The target is pyroglutamyl-peptidase I from Protostomia.

Target sequence: MGSNEEFPVCEETVIVTGFGPFGVHKINSSMEAVKLLRSLDVERELGIQLVTKEIPVEYDYVKNEIPIMWQLYKPKLVVHVGVSGMAQELTLETQAFNRGYGSLDNTGNLPEGGVCVEGCPDYLESSIDMRTICQNVNSSTCGVVSCVSTDPGRYLCDYIFYSSLHVDKTRTAFVHVPVLNKPYSAIQLAQGLKLVIAEMLEQVRKHDRKQNPA

Starting binder sequence: DYTKEEIREDFLNVMRKWFEKIRDATEEDLEREFRTQARYYAAYFTDEEMEEIREEARRIMEEINRR

The two are predicted to dock like this:
Amino acid sequence: MGSNEEFPVCEETVIVTGFGPFGVHKINSSMEAVKLLRSLDVERELGIQLVTKEIPVEYDYVKNEIPIMWQLYKPKLVVHVGVSGMAQELTLETQAFNRGYGSLDNTGNLPEGGVCVEGCPDYLESSIDMRTICQNVNSSTCGVVSCVSTDPGRYLCDYIFYSSLHVDKTRTAFVHVPVLNKPYSAIQLAQGLKLVIAEMLEQVRKHDRKQNPA
Amino acid sequence: DYTKEEIREDFLNVMRKWFEKIRDATEEDLEREFRTQARYYAAYFTDEEMEEIREEARRIMEEINRR
């Protein structure tokens, strides 16, 4: 029996980010898919406030702005989305790495010492069960296939994922998406992301109920 | 819309800028950086073409290291 048809007074915020252009990705599939989520009625169907952001491919921006985003919104779930030219499927990343960042960002910069957060663990794992989500996506009718990965690639996708896992690994995820139309369109990617977000959110809600039982 | 050749030149320019920044890159540095960048170009090239690009990147590295 539902309590009402509107969002609760203390709305749960879900933040979904995509990346801006870099290199040959002048139109970044991650941000194109993220832009479409609101048109798929995600807020109403999931009972959330959806915040979407385009993130420039810049280490300093991520270092400075991601902690502020967490503090400002106090999100229930954060999902970062990035493009991979190697991906053929929605790729659910399980962990991120603190060091090994040797590639230049859009401004020609590197993080100090090749490290995301100085003095912190070499890797962090999301507490979200990506393998279960992967199974559910692949048995669904959402129109896209997914897989699980343990290696985000030591660039901005890995860096932003570590940054958010460092804040709260119980509600942080990263999804790599293929280049547009190889094989999925932006709307197909968005439909898959909607299902992935719904699955992740349910796990986070279940986790939070266990931490605060009635 | 980029041609395949334009994408190839973009990849090589990314590698060139990187070699110019770090200077005195080793083969291990080349392999690590190439692997990272190849993730973003793999959709456009066969494995054989990627190896050809790697070989050209090595020649660029050697040129820059000689400066």
């Amino acid at each position: 029996m539902g309590s009402n048809e509107e969002f609760p007074v203390c709305e749960e915020t879900v933040i979904v980010t995509g990346f801006g252009p870099f290199g040959v990705h002048k139109i970044n599939s991650s941000m194109e898919a993220v832009k479409l989520l609101r048109s798929l009625d995600v807020e109403r169907e999931l009972g959330i406030q959806l915040v979407t952001k385009e993130i420039p491919v810049e280490y300093d921006y991520v270092k400075n702005e991601i902690p502020i985003m967490w503090q400002l919104y106090k999100p229930k779930l954060v999902v970062h989305v990035g493009v991979s030219g190697m991906a053929q499927e929605l790729t659910l990343e399980t962990q991120a790495f603190n060091r090994g960042y040797g590639s230049l960002d859009n401004t020609g910069n590197l993080p100090e010492g090749g490290v995301c957060v100085e003095g912190c663990p070499d890797y962090l794992e999301s507490s979200i069960d990506m393998r279960t989500i992967c199974q559910n996506v692949n048995s669904s009718t959402c129109g896209v296939v997914s897989c699980v990965s343990t290696d985000p690639g030591r660039y901005l996708c890995d860096y932003i994922f570590y940054s958010s896992l460092h804040v709260d690994k119980t509600r942080t995820a990263f999804v790599h998406v293929p280049v547009l139309n190889k094989p999925y369109s932006a709307i197909q990617l968005a439909q898959g992301l909607k299902l992935v977000i719904a699955e992740m959110l349910e796990q986070v809600r279940k986790h939070d109920r266990k931490q605060n039982p009635a | 819309d980029y041609t395949k050749e334009e994408i190839r030149e973009d990849f090589l320019n990314v590698m060139r800028k990187w070699f110019e920044k770090i200077r005195d890159a080793t083969e291990e540095d080349l392999e690590r950086e190439f692997r990272t960048q190849a993730r973003y170009y793999a959709a456009y090239f066969t494995d054989e073409e990627m190896e050809e690009i790697r070989e050209e990147a090595r020649r660029i590295m050697e040129e820059i290291n000689r400066r």

All structures and effects on binding described here come from computational prediction, and none has been measured in a laboratory.

In the first round, the starting binder receives Y2R+K17Y and is predicted to bind much more weakly. Originally, Y2 in the binder's opening loop rests against target K26, while K17 in its first helix only grazes target L104. The variant cannot be placed reliably on the target, so neither mutation can be singled out, and the starting design is kept.

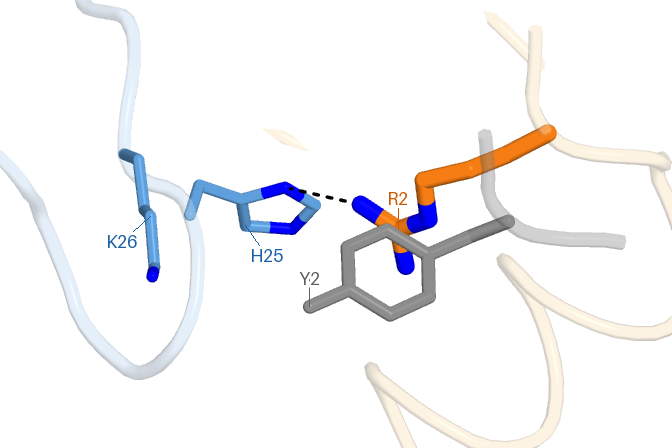
Y2R is shown near target H25 and K26, with the old side chain in gray, the new one in orange and target residues in blue. Each close-up shows one of several predicted models, with close polar atoms joined by dashes; a bond that most other predictions lack is treated as absent in the text.

The second round, W18F+Y40S+A42H, gives a design predicted to bind more weakly. Binder W18 hydrogen-bonds to the backbone of target G102 and leans on L104; phenylalanine, lacking the ring NH, scarcely reaches either. In the binder's second helix, serine gives up the contacts of Y40 with target F22 and Y155, whereas H42 still meets target M86. The lost aromatic contacts are the likelier cause.

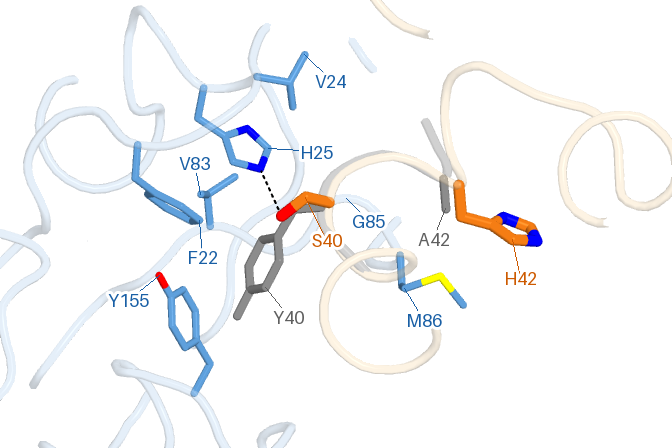
Y40S+A42H is shown among target F22, H25, G85, M86 and Y155.

With K21S+E33R+Y44F, the binder is expected to bind far more weakly. Binder K21 lies against target L104 and hydrogen-bonds to the G108 backbone, binder E33 hydrogen-bonds to target S103, and binder Y44 makes only glancing contact. Disrupting those polar interactions may be costly, but the variant has no dependable pose in which to check.

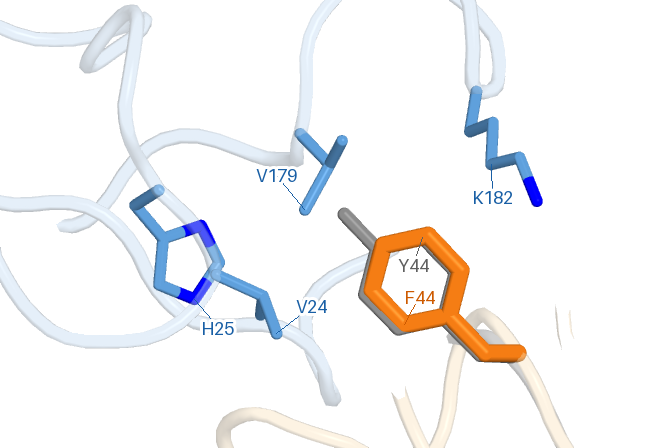
Y44F is overlaid on the earlier design's pose, beside target V24, H25, V179 and K182.

Round four introduces D10S+I22F+A42V, which is predicted to bind more tightly. Binder I22 has no stable partner, but phenylalanine there reaches target L104 and L110, and V42 touches target G85 as well as M86. The added hydrophobic contact plausibly outweighs a looser fit of S10 on target V24 and a lost backbone hydrogen bond between binder A43 and target G85. All three mutations enter the best design so far.

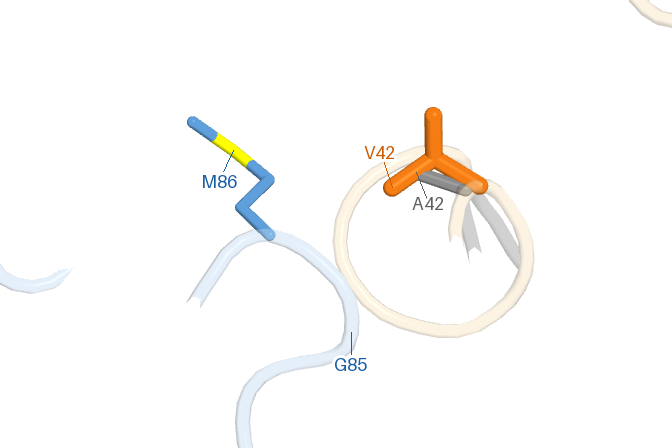
A42V is shown beside target G85 and M86.

Adding A43N to that design is predicted to make it bind more weakly. Asparagine sits against target G85 as alanine does, but neighbouring binder V42 loses its contact with G85, while binder Y40 gains one with target H25. A larger, polar side chain may fit poorly so close to the target backbone, and alanine stays.

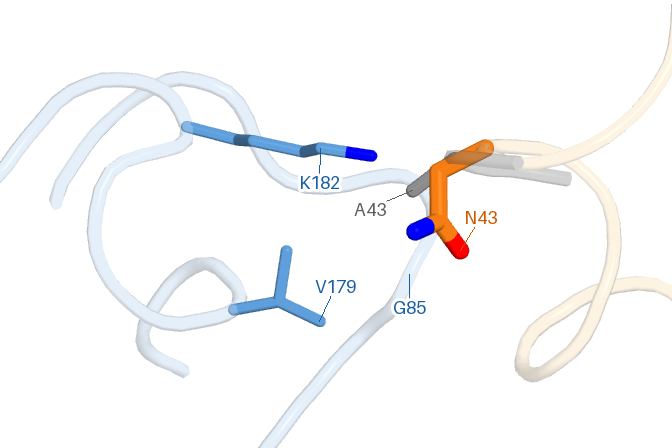
A43N is shown with target G85, V179 and K182.

The K21H+A43D variant of round six is computed to bind much more weakly. H21 still touches target L104 but lacks the hydrogen bond to G108, and binder F22 also comes away from L104. D43 forms a salt bridge with target K182, which evidently does not compensate, perhaps because a carboxylate is costly to strip of water.

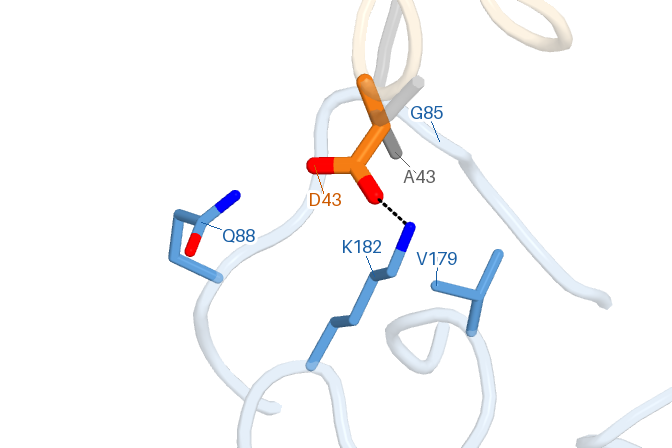
A43D is shown near target G85, Q88, V179 and K182.

Round seven tries R39E+Y41R, and the binder is predicted to bind far more weakly. In the best design so far, R39 makes backbone hydrogen bonds with target G85 and M86, lies along M86 and G153, and forms a salt bridge with D151; binder Y41 covers target V24. No trustworthy pose emerges for the variant. Repulsion between glutamate and target D151 is one possible reason, and the loss of the aromatic ring is another.

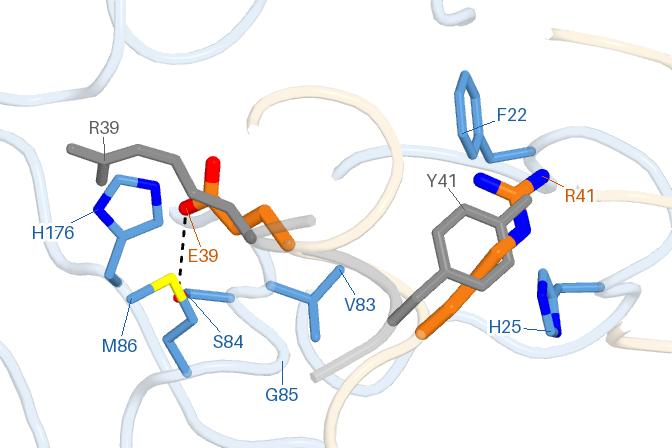
R39E+Y41R is shown among target F22, H25, S84, G85 and M86.

With W18Y+F22V, the design is modelled as binding more weakly. Tyrosine does not reproduce the hydrogen bond from W18 to target G102 and only brushes L104, while valine loses the hold of binder F22 on target L104 and L110. Both mutations thin the same patch, suggesting that the first helix needs large side chains to reach this target loop.

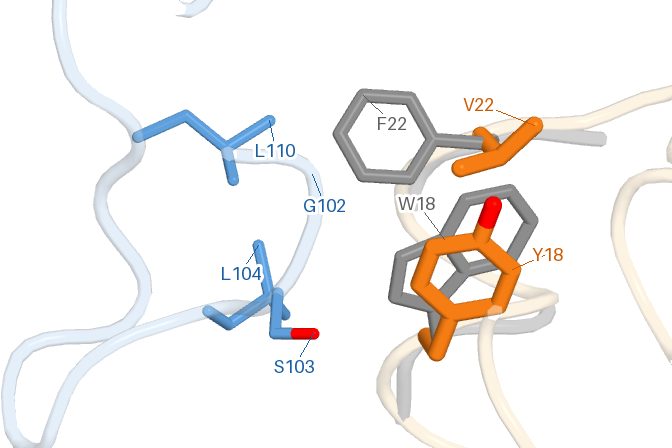
W18Y+F22V is shown beside target G102, S103, L104 and L110.

In round nine, Y2P+Y40W is predicted to bind more tightly. W40 keeps the contact with target F22 and spreads over H25, V83 and V179, giving up the contact with Y155 and the backbone hydrogen bond to H25. P2 lies against target V24 and H25 instead of V24 and K26, and binder I7 and Y44 also settle onto H25. The broader indole probably fills this largely nonpolar site better, although its effect is not isolated. Both mutations are carried forward.

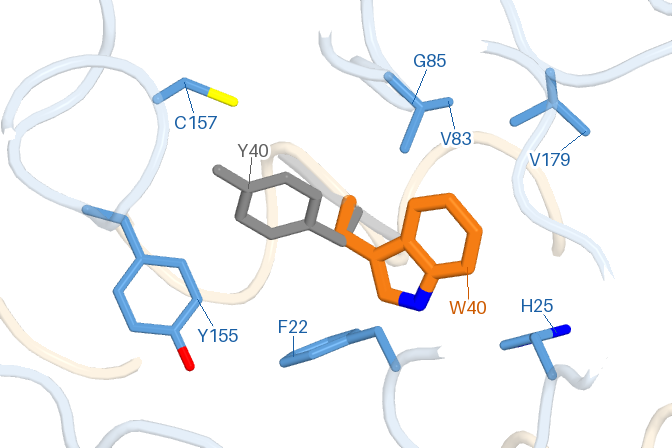
Y40W is shown among target F22, H25, V83, Y155 and V179.

The tenth round, E6K+R39L, yields a binder expected to bind much more weakly. Binder position 6 only skims target V24 with either side chain. L39 retains the backbone bond to target G85 and the contact with G153, but loses M86 and the hydrogen bond to D151, and binder W40 slips off target V179. These losses may contribute, as may the charge reversal at position 6.

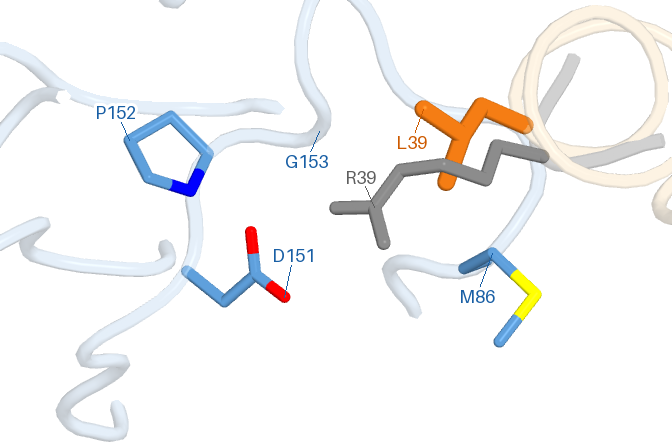
R39L is shown with target M86, D151, P152 and G153.

The single mutation Q37M is predicted to make the design bind more tightly. Glutamine at this second-helix position hardly engages target F22 and S103, whereas methionine rests on target Y155, the ring left behind in round nine. Binder Y41 also gains contact with target F22, and binder Y44 a hydrogen bond to target H25. A flexible, nonpolar side chain seems well suited to this aromatic surface, and M37 joins the best design so far.

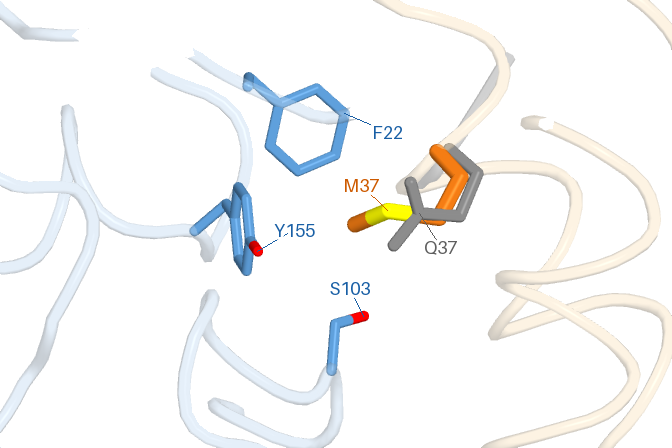
Q37M is shown near target F22, S103 and Y155.

Round twelve restores three starting residues through P2Y+W40Y+V42A, and the result is predicted to bind more weakly. Y2 returns to target K26, Y40 regains target Y155 but leaves V83 and V179, and A42 no longer reaches target G85. This supports the earlier mutations as a group, even with M37 present, without ranking them.

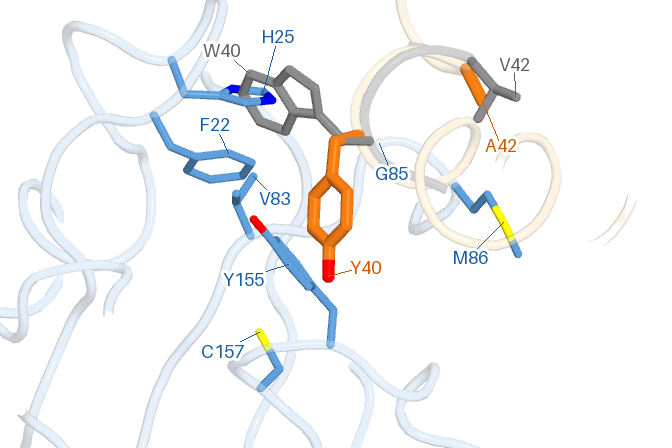
W40Y+V42A is shown among target F22, H25, V83, G85, M86 and Y155.

With K21T+F22M+Y44T, the binder is computed to bind more weakly. T21 keeps target L104 but not the hydrogen bond to G108, M22 makes only fleeting contact with target L104 and L110, and T44 loses both the packing and the hydrogen bond to target H25. New contacts elsewhere, with target F22 and Y155, apparently fail to make up the difference.

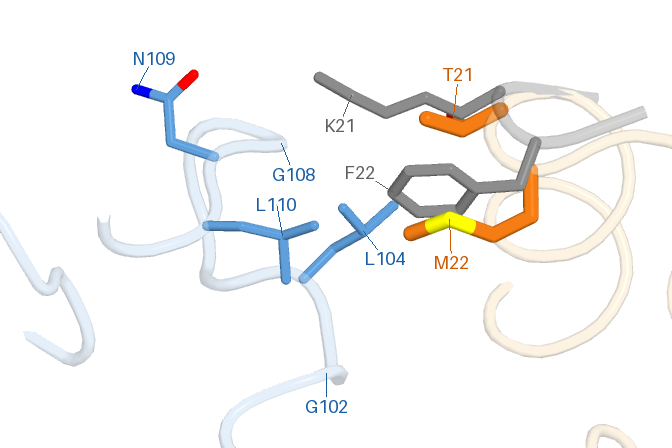
K21T+F22M is shown beside target G102, L104, G108 and L110.

In round fourteen, P2F+R39V is predicted to bind about as tightly as the best design so far, which is retained. F2 touches target V24 and K26. V39 keeps the backbone bond to target G85 and the packing against M86 but loses G153 and D151, while binder V14 and M37 gain target F22 and binder T36 gains target Y155. Arginine therefore appears replaceable in this setting, and losing its bond to D151 is unlikely to explain round ten by itself.

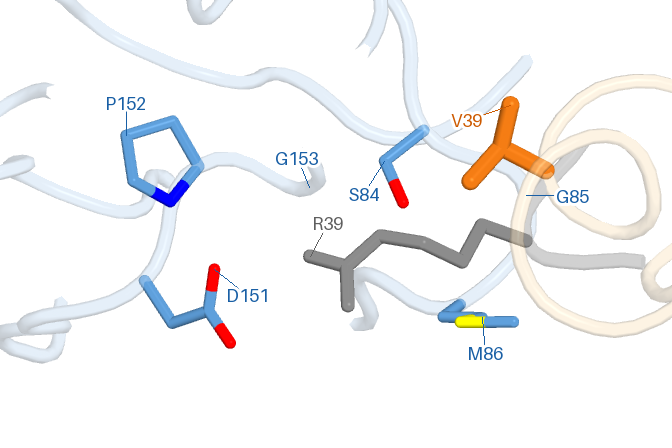
R39V is shown with target G85, M86, D151 and G153.

The next round, P2V+I7L+A43L, produces a design expected to bind more weakly. V2 and L7 both lose close contact with target H25. Binder A43 sits against target G85 and V179 and makes a backbone hydrogen bond to K182; leucine touches V179 and K182 but gives up G85 and that bond. Extra bulk may displace this end of the second helix, though the loosening around H25 could matter as much.

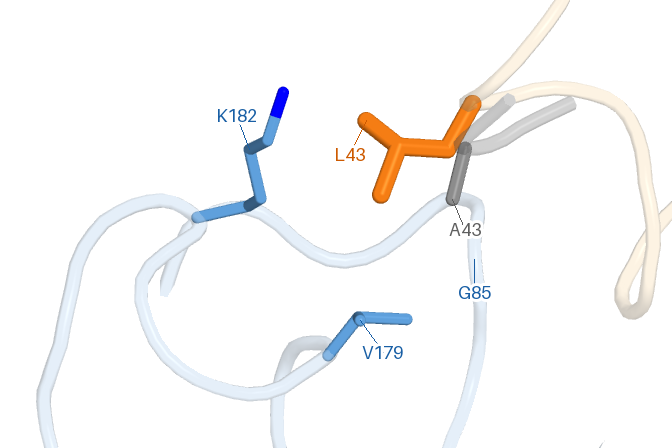
A43L is shown beside target G85, V179 and K182.

R39W alone, in round sixteen, is predicted to bind more weakly. Tryptophan preserves the backbone bonds to target G85 and M86 and the packing on M86 and G153, and adds S84, P152 and H176, but loses the hydrogen bond to D151. Since the valine variant also lacks that bond, the contacts do not fully explain the outcome. Covering more surface is not enough here.

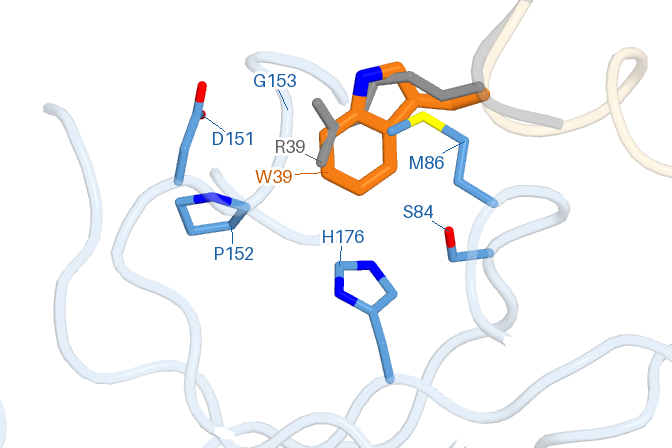
R39W is shown among target S84, M86, D151, P152, G153 and H176.

After I7V+K17P+R39K, the binder is modelled as binding far more weakly. V7 loses target H25, and K39 keeps much the same contacts as valine did. P17, like lysine, scarcely meets target L104, but proline lacks the backbone NH that a helix needs. Distortion of the first helix is a reasonable inference, because nearby binder K21 loses its bond to target G108 and binder F22 leaves target L104.

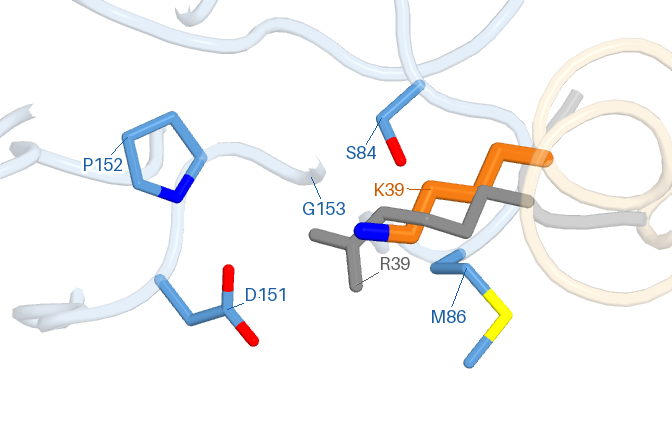
R39K is shown near target S84, M86, D151 and G153.

Round eighteen combines S10Y+R39D+A43D, which is predicted to bind much more weakly. It puts a large ring where binder S10 meets target V24, and carboxylates where binder R39 meets target D151 and binder A43 meets target G85 and V179. Crowding, repulsion and buried charge are all possible, but the variant's placement is too uncertain to distinguish them.

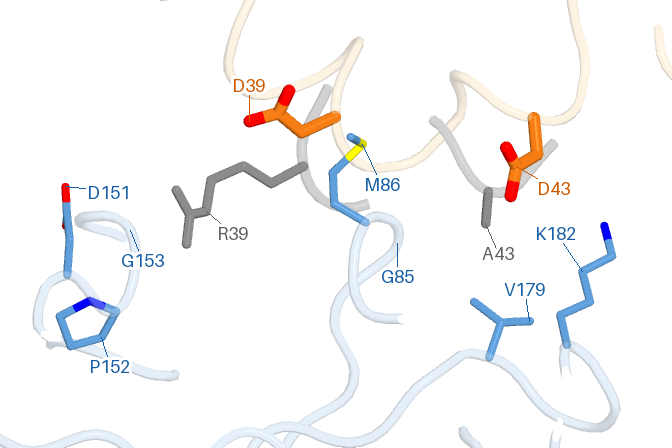
R39D+A43D is shown with target G85, M86, D151, V179 and K182.

The best design overall is that of round eleven, carrying Y2P+D10S+I22F+Q37M+Y40W+A42V. It is predicted to bind much more tightly than the starting binder, and its interface is modelled with confidence.

Final binder sequence: DPTKEEIRESFLNVMRKWFEKFRDATEEDLEREFRTMARWYVAYFTDEEMEEIREEARRIMEEINRR

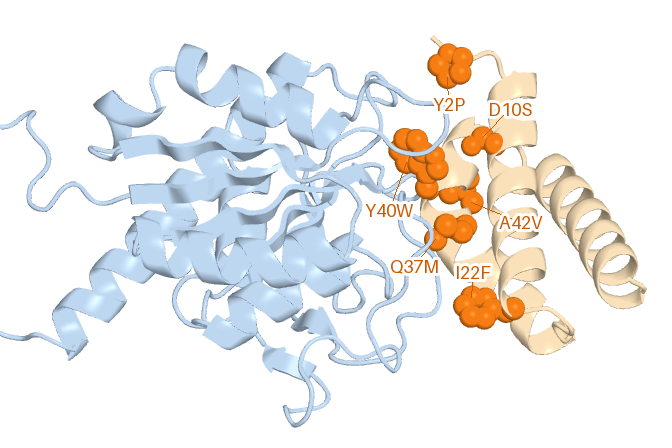
The final complex is shown with the target in pale blue, the binder in pale orange and the side chains that differ from the start as orange spheres.

Against this target, the predictions favor a hydrophobic, aromatic face on the binder's second helix. Tryptophan at position 40 spans target F22, H25, V83 and V179, and methionine at 37, the only gain traced to a single mutation, covers target Y155. Binder Y41 and Y44 flank them on target F22 and H25. Beside target G85 and M86, the preferred binder residues are a compact valine at 42 and a small alanine at 43. Binder position 39 bonds to the same loop through its backbone; no replacement improves on arginine there, although valine matches it when paired with P2F.

On the binder's first helix, the predictions favor side chains long enough to reach the target loop from G102 to L110: W18 and K21 for hydrogen bonds to its backbone, and phenylalanine at 22 for its leucines. Binder E33 holds target S103 from the second helix, while binder P2, I7 and S10 fit around target V24 and H25. Most of these preferences rest on mutations made in groups, as do most of the things to avoid: acidic residues at binder position 39, larger or charged residues at 43, smaller side chains in place of the interface aromatics, and proline within the first helix.